# Designing a minibinder for chloramphenicol acetyltransferase

A leucine lies midway along a surface helix of chloramphenicol acetyltransferase, among alanines, isoleucines and positively charged side chains. This antibiotic-resistance enzyme is our target, and a 74-residue minibinder starts with its first two helices laid against that surface. The structures here are modeled, so read every effect on binding as a prediction rather than a measurement.

Target sequence: MKEIDLSCWNRHETYKLFRAAQNPHFSVTADIDVTALMSTGKATGIPLFNFTLYALMRAVNSIQEFRTRFTGDKVFELDVTNPSFTVPIADDAFTFCELEFHKDWQIFNARCLTAIAKAKTHKQLTENTDTNIWTYLTCAPWVHFTSLTHPTSGPDDCIPRIAWGKYSQRGDQWVMPVNVQAHHALLDGFHAARLFTETEKILADIPDQTTT

Starting binder: GRRRSRDEELEEIAEELAEALKQMLREDPKMLKDYIRDENVSKNFVLALLKRYMDDAEYEYARAFLNDDDDDDN

Computed backbone of the complex, before any changes:
Amino acid sequence: MKEIDLSCWNRHETYKLFRAAQNPHFSVTADIDVTALMSTGKATGIPLFNFTLYALMRAVNSIQEFRTRFTGDKVFELDVTNPSFTVPIADDAFTFCELEFHKDWQIFNARCLTAIAKAKTHKQLTENTDTNIWTYLTCAPWVHFTSLTHPTSGPDDCIPRIAWGKYSQRGDQWVMPVNVQAHHALLDGFHAARLFTETEKILADIPDQTTT
Amino acid sequence: GRRRSRDEELEEIAEELAEALKQMLREDPKMLKDYIRDENVSKNFVLALLKRYMDDAEYEYARAFLNDDDDDDN
Repeated sequence: MKEIDLSCWNRHETYKLFRAAQNPHFSVTADIDVTALMSTGKATGIPLFNFTLYALMRAVNSIQEFRTRFTGDKVFELDVTNPSFTVPIADDAFTFCELEFHKDWQIFNARCLTAIAKAKTHKQLTENTDTNIWTYLTCAPWVHFTSLTHPTSGPDDCIPRIAWGKYSQRGDQWVMPVNVQAHHALLDGFHAARLFTETEKILADIPDQTTT
Repeated sequence: GRRRSRDEELEEIAEELAEALKQMLREDPKMLKDYIRDENVSKNFVLALLKRYMDDAEYEYARAFLNDDDDDDN
């Protein structure tokens, strides 16, 4: 991680404006194309949840602003941000699951399977809580939502939040809703749009499962 | 330090996964059946993994349990 020199940062004036706001967060929801995932992906047996999480986290890590955090009066760029996400453990319950992102799909998927197994046995790591390394994610598979609001701990909570929802068929196309909620001192709607576009590209490129 | 190869990293993760699955079997064997169903993983993948990281007695118990389809999902 490296500190950003605010005197040279082109967002510095925007940053100051939104650090002073009581409601600095914005939320954007869009449908993204998952047709390849629902056809080629299902046919090859790719774990849909894990690959969707992977695609979102690859897209997040490809965008500097999604890896930017503040603590007090300092701003930092992370080398990588890691997913902290919810998984179901019963009909109406969930737990938190955390893992270290890796750009290699097979390593990421193996980490997912392990982290989820640990979370279900109550061996979930609890060492995170207030670190800025996380990106928070949740899946709402029951609904094709059109908007969503994430809880935050207040106006100084700069951790980006992402949700995805039900895969829905629209004619020959499949789509899912994706929501991004972020702190406007660090991110704009443009960066949310880039996340949607990059996620869509990654989800269209189904990896070869024969090496597992 | 020394960089781990991709295969070495996958092997370490596989061992961690096997330990978590062993813990499920010890706490409540139905957790393992639920995990296989919920995560949509191959039963054969799980058995191959457990065979590598369990002693023979533990493995035979796990194999017998997973191949015994007495649970009613209705």

Each round makes substitutions in the template, meaning the best binder so far.

1. Would you keep the R6E, E9V, M24S variant or drop it? Drop it; predicted binding suffers badly. In the template's first helix, R6 and E9 form salt bridges with target D104 and R111, while M24 rests on target A117, K120 and T121. The variant cannot be placed reliably, so its contacts are unknown. Removing both bridges and putting an acid near target D104 could explain the loss, but no single substitution can be blamed.

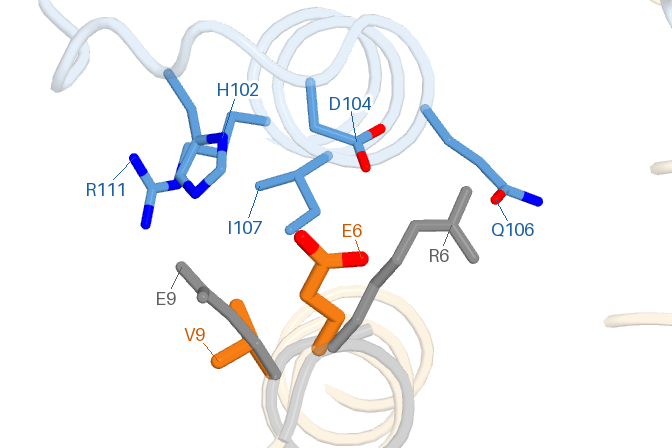
R6E and E9V near target D104, Q106, I107 and R111, with old side chains gray, new ones orange and target residues blue. The close-ups each come from a single predicted structure, whose polar contacts are dashed; the text follows the consensus of the predictions, so the two can differ.

2. For binding to the target, is E27Q an upgrade or a downgrade? Neither; it is predicted to be a sideways move, and the template stays. Both glutamate and glutamine only graze target T121 from the binder's first helix, so the charge probably has little to do there.

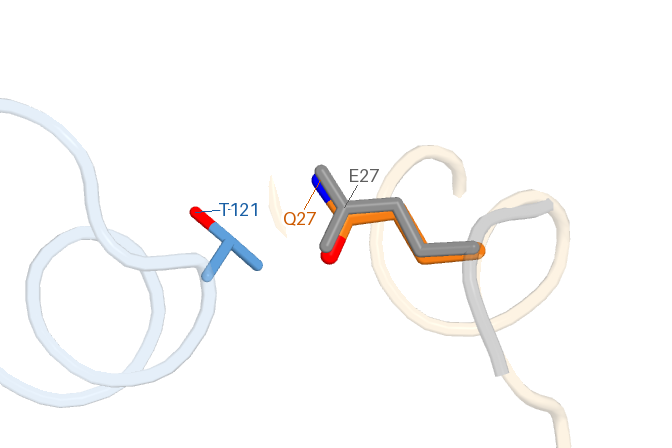
E27Q beside target T121.

3. Would R6P, E9Q and L10I together compromise the binder's hold? Yes, the predicted hold is far weaker, and they are discarded. Binder R6 pairs with target D104, hydrogen-bonds to Q106 and leans on I107, whereas proline makes no lasting contact and may disturb the helix. Binder Q9 reduces the salt bridge with target R111 to a hydrogen bond, and I10 still meets target I107. Proline is a plausible culprit, though it is not tested alone.

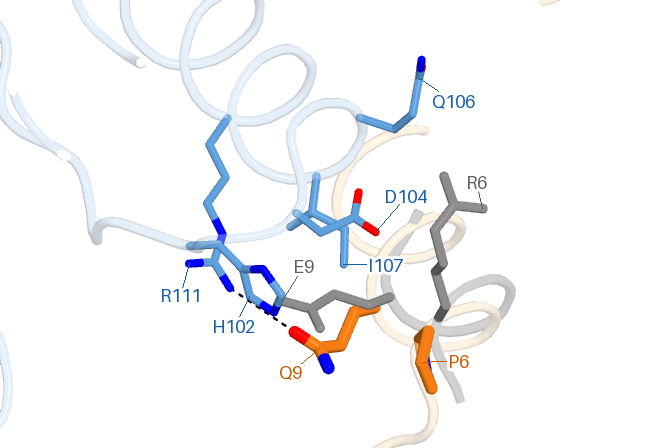
R6P and E9Q near target D104, Q106, I107 and R111.

4. Would you keep I13W or drop it? Drop it; computed binding falls sharply. Binder I13, in the first helix, fits against target A110 and R111, and with tryptophan no dependable bound arrangement emerges. The helices probably sit too close here to admit a double ring.

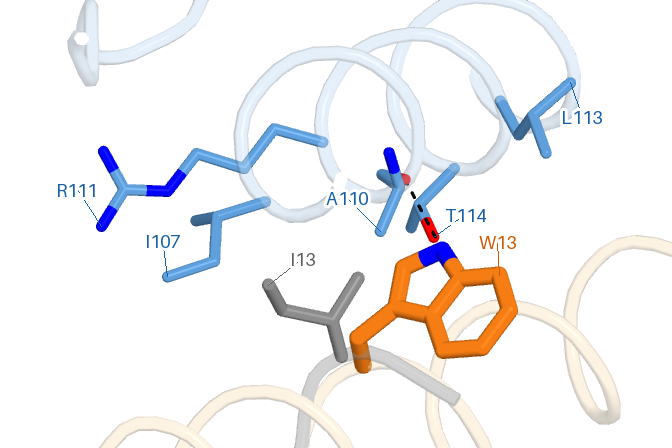
I13W among target A110, R111 and T114.

5. Is Y35F an upgrade or a downgrade? Neither; expected binding is about level, so tyrosine stays. From the binder's second helix, Y35 hydrogen-bonds to the backbone of target L113 and touches A117. Phenylalanine gives up that bond but lies against both residues, suggesting that the ring matters more than its hydroxyl.

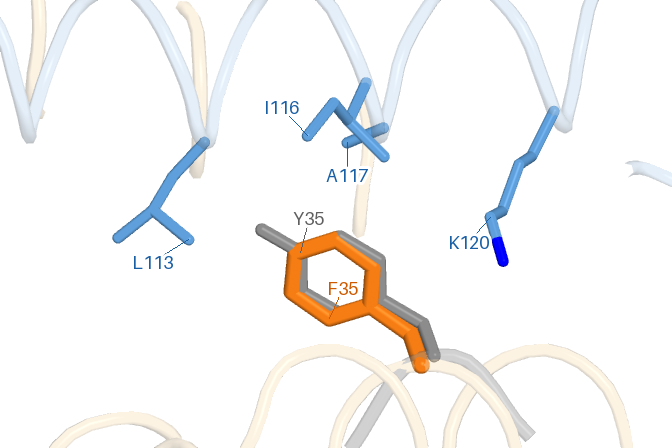
Y35F near target L113, I116 and A117.

6. Would L10R loosen the binder's hold? Yes, severely in the prediction, so leucine remains. Binder L10 covers target I107, while arginine finds no stable partner. One helical turn away, binder R6 also loses its packing on target D104 and Q106 and its hydrogen bond to the latter. A charge on this greasy spot seems to unsettle its neighbors.

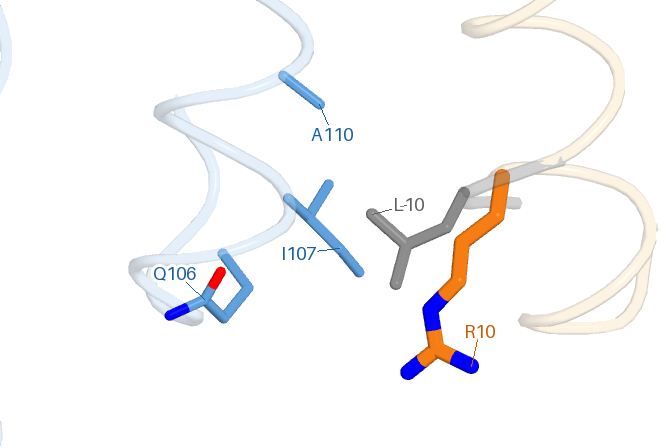
L10R near target Q106, I107 and A110.

7. Keep E39D or drop it? Either way; predicted binding hardly shifts, and the template is unchanged. In the binder's second helix, the shorter acid exchanges contact with target I116 for a salt bridge to K120, and binder F45 now reaches target L113. The gains and the loss may cancel.

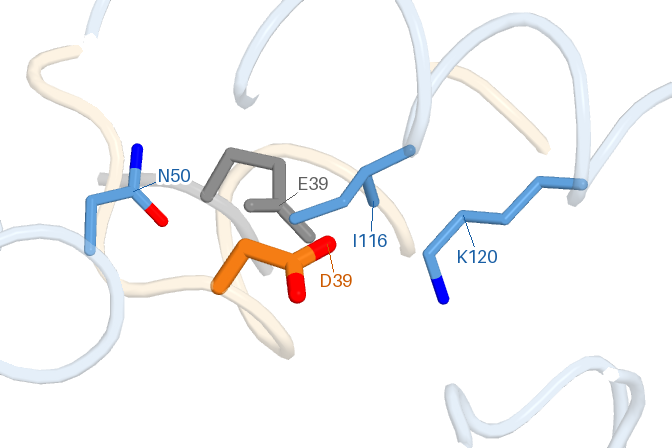
E39D near target N50, I116 and K120.

8. Is the E9Q, Q23I, M24Y variant an upgrade or a downgrade? Neither; it is computed to bind about as well and is not adopted. Binder Q9 loses the salt bridge to target R111, while I23 still touches target T121. Binder Y24 retains methionine's partners and adds a hydrogen bond to the backbone of target A117. Elsewhere, binder E39 pairs with target K120, and binder M31 leaves target T121. These changes may offset one another.

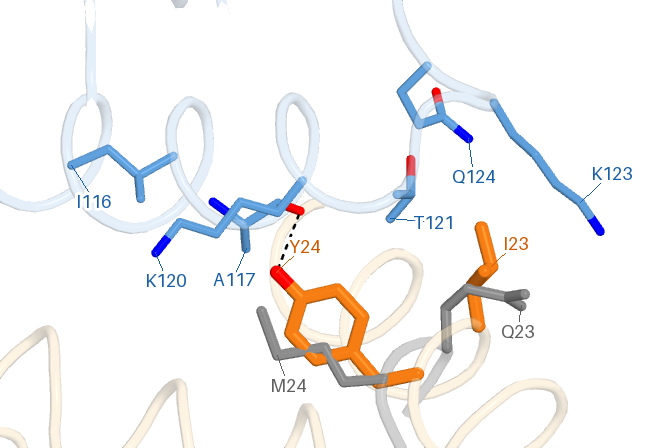
M24Y and Q23I near target A117, K120 and T121.

9. Would I13L compromise the hold? Unlikely; the hold is predicted to tighten, and this variant becomes the template. Leucine keeps isoleucine's contacts with target A110 and R111 and adds T114, through both packing and a backbone hydrogen bond. Binder E39 gains a hydrogen bond to target N50, although binder E9 slips off target I107. Leucine is the same size but branches farther from the backbone, which probably helps the helices nestle together.

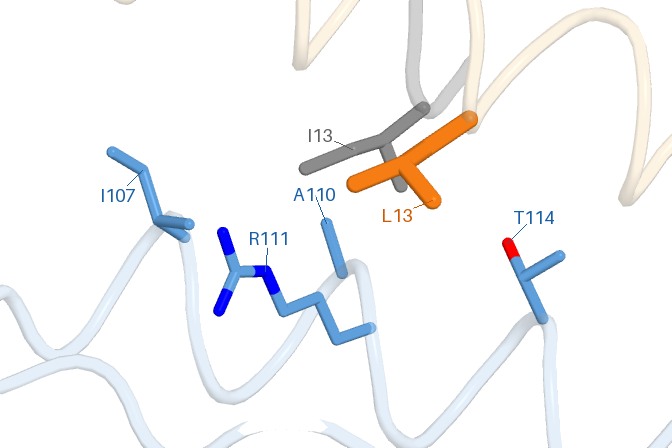
I13L among target A110, R111 and T114.

10. Would you keep the R6V, E16D, D38T variant? Drop it; modeled binding suffers. Binder V6 touches target I107 but lacks arginine's bonds to D104 and Q106. Binder T38 forfeits the salt bridge to target K120, while D16 preserves the one to target K118. The lost polar links are the likely cost, though their shares cannot be separated.

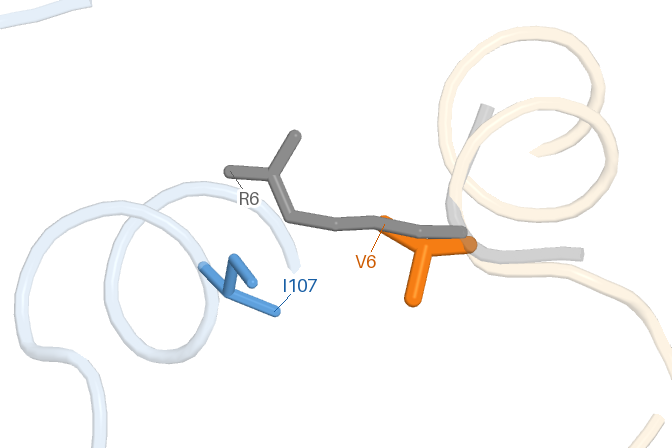
R6V beside target I107, with the old binder overlaid on the new pose.

11. Is R6K an upgrade or a downgrade? Neither, by prediction, so the template keeps arginine. Lysine reproduces the salt bridge to target D104, the hydrogen bond to Q106 and the contact with I107. Either long, positively charged side chain appears to serve.

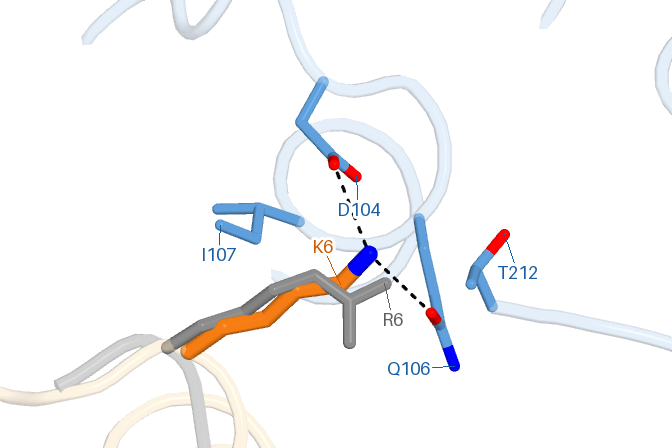
R6K near target D104, Q106 and I107.

12. Would R6K, A20T and D38W together weaken the hold? Unlikely; predicted binding improves, and all three enter the template. Binder K6 keeps arginine's partners, and T20 sits on target A117 and K118 as alanine does. In the second helix, W38 trades a salt bridge with target K120 for packing against F49, P88 and K120. Binder M31 and Y35 also settle onto that lysine, while binder Q23 leaves target T121. The ring's wider nonpolar reach is a tempting explanation, but only R6K has been tried alone, so A20T may contribute too.

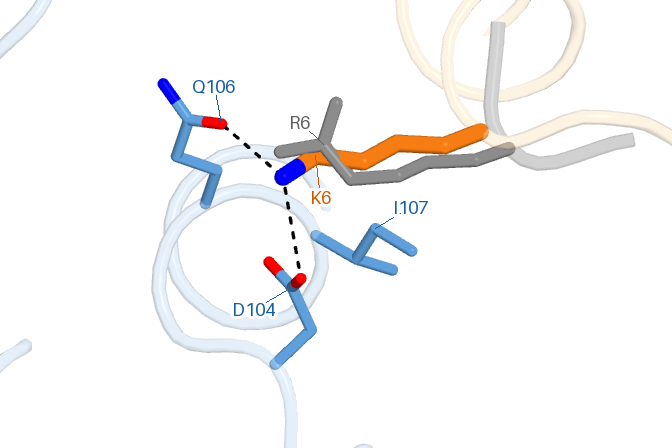
R6K with target D104, Q106 and I107.

13. Keep Y35R or drop it? Drop it; expected binding is far poorer. Binder Y35 bonds to the backbone of target L113 and nestles among I116, A117 and K120. Arginine bonds to the backbone of target I116 instead and packs only against K120, another positive residue. Binder W38 also loses target F49, and binder L13 loses target T114. Since phenylalanine is tolerated earlier, the likely trouble is replacing a ring with a charge.

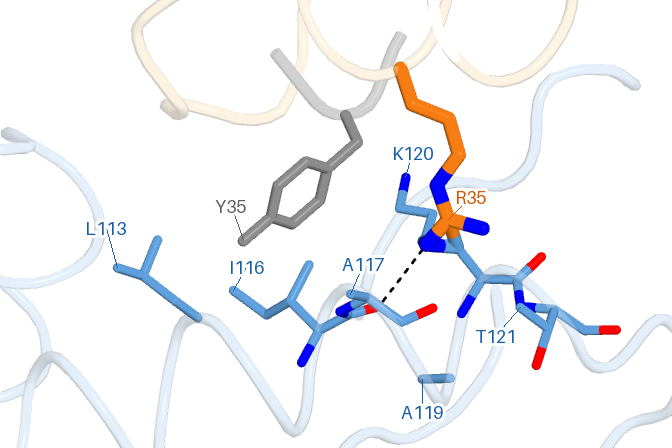
Y35R among target L113, I116, A117 and K120.

14. Is E39M an upgrade or a downgrade? A sideways move in predicted binding, so glutamate stays. Methionine loses the hydrogen bond to target N50 but still lies on L113 and I116, and binder W38 gains contact with target I116. The acid seems dispensable here.

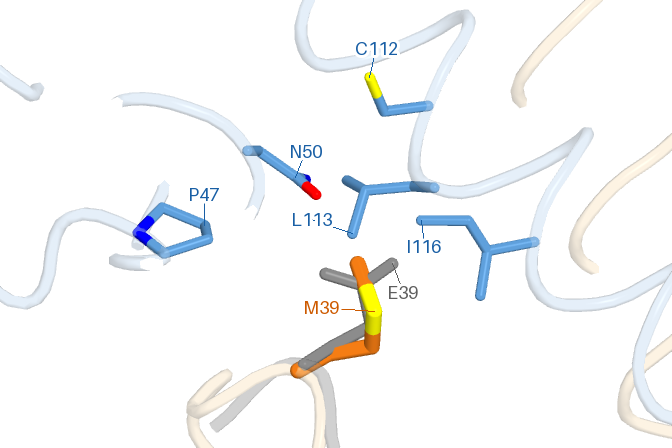
E39M near target N50, L113 and I116.

15. Would E15R, M24F and E27Q compromise the hold? Unlikely; the computed hold is much the same, and the template stands. Binder position 15 has no lasting partner either way, and Q27 merely brushes target T121 and K123. Binder F24 adds target K120 to its contacts with A117 and T121, but binder M31 and Y35 lose that lysine. The ring may simply take over its neighbors' work.

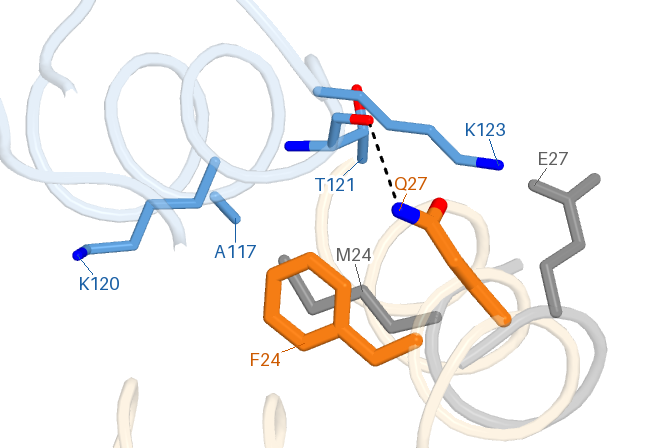
M24F and E27Q near target A117, K120, T121 and K123.

16. Would you keep L10M or drop it? Either way; modeled binding barely moves, and leucine is retained. Methionine still covers target I107 and extends to Q106 and A110. Staying nonpolar seems sufficient, and any gain may be offset as binder R4 approaches the like charge of target R111.

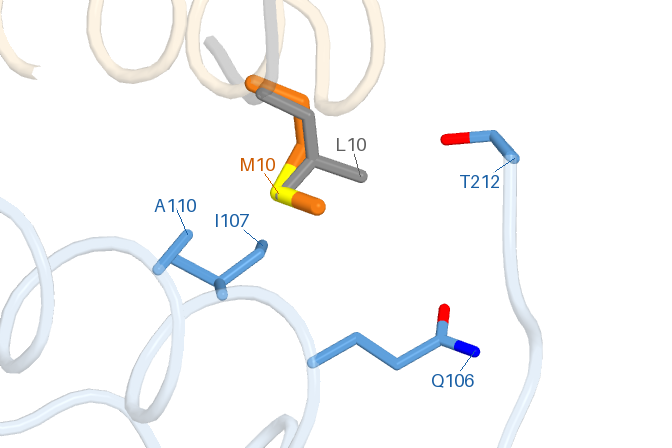
L10M near target Q106, I107 and A110.

17. Is E16A an upgrade or a downgrade? Neither; predicted binding holds steady, and the template stays. Binder E16 forms a salt bridge with target K118, whereas alanine only skims T114 and K118. The pair may be worth little because water competes for both charges.

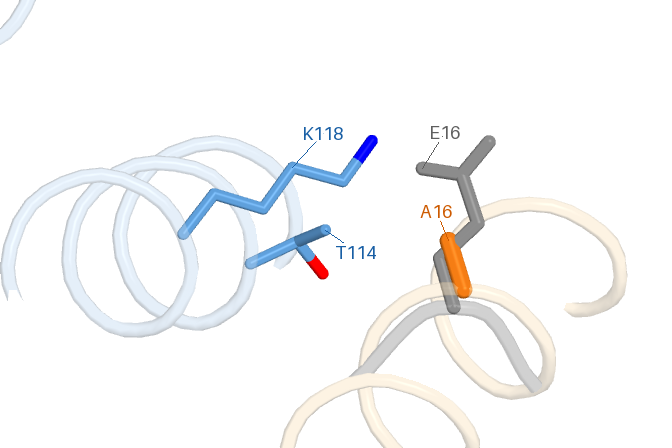
E16A near target T114 and K118.

The best design is the template from round 12, which carries R6K, I13L, A20T and D38W and is predicted to bind far better than the start.

Final binder: GRRRSKDEELEELAEELAETLKQMLREDPKMLKDYIRWENVSKNFVLALLKRYMDDAEYEYARAFLNDDDDDDN

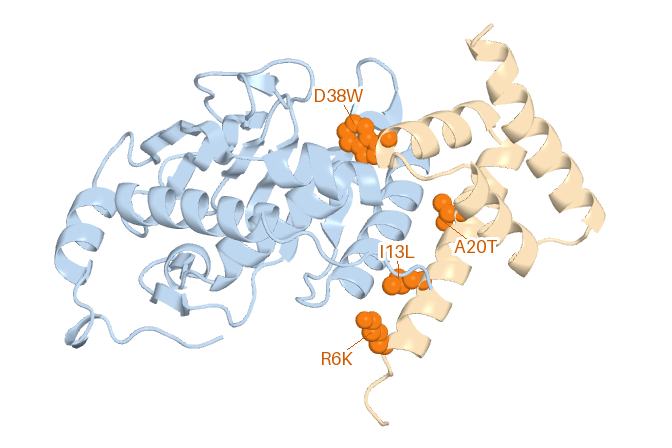
The final complex, with the target pale blue, the binder pale orange and side chains that differ from the start as orange spheres.

What does this target want from a binder? Along the binder's first helix, the predictions favor lysine or arginine at position 6, facing target D104 and Q106, and leucine or methionine at 10, covering target I107. At 13 they favor leucine against target A110, R111 and T114, the only substitution predicted to help on its own.

On the second helix, they favor an aromatic ring at 35, over target L113 and A117. Tryptophan at 38, reaching target F49, P88 and K120, is favored in combination with threonine at 20. Binder positions 16, 27 and 39 look more forgiving, and 24 accepts large rings in the combinations tried.

The predictions argue against arginine at binder positions 10 and 35 and tryptophan at 13. Less certainly, since the evidence comes from combined substitutions, they also warn against giving up the long, positive side chain at 6.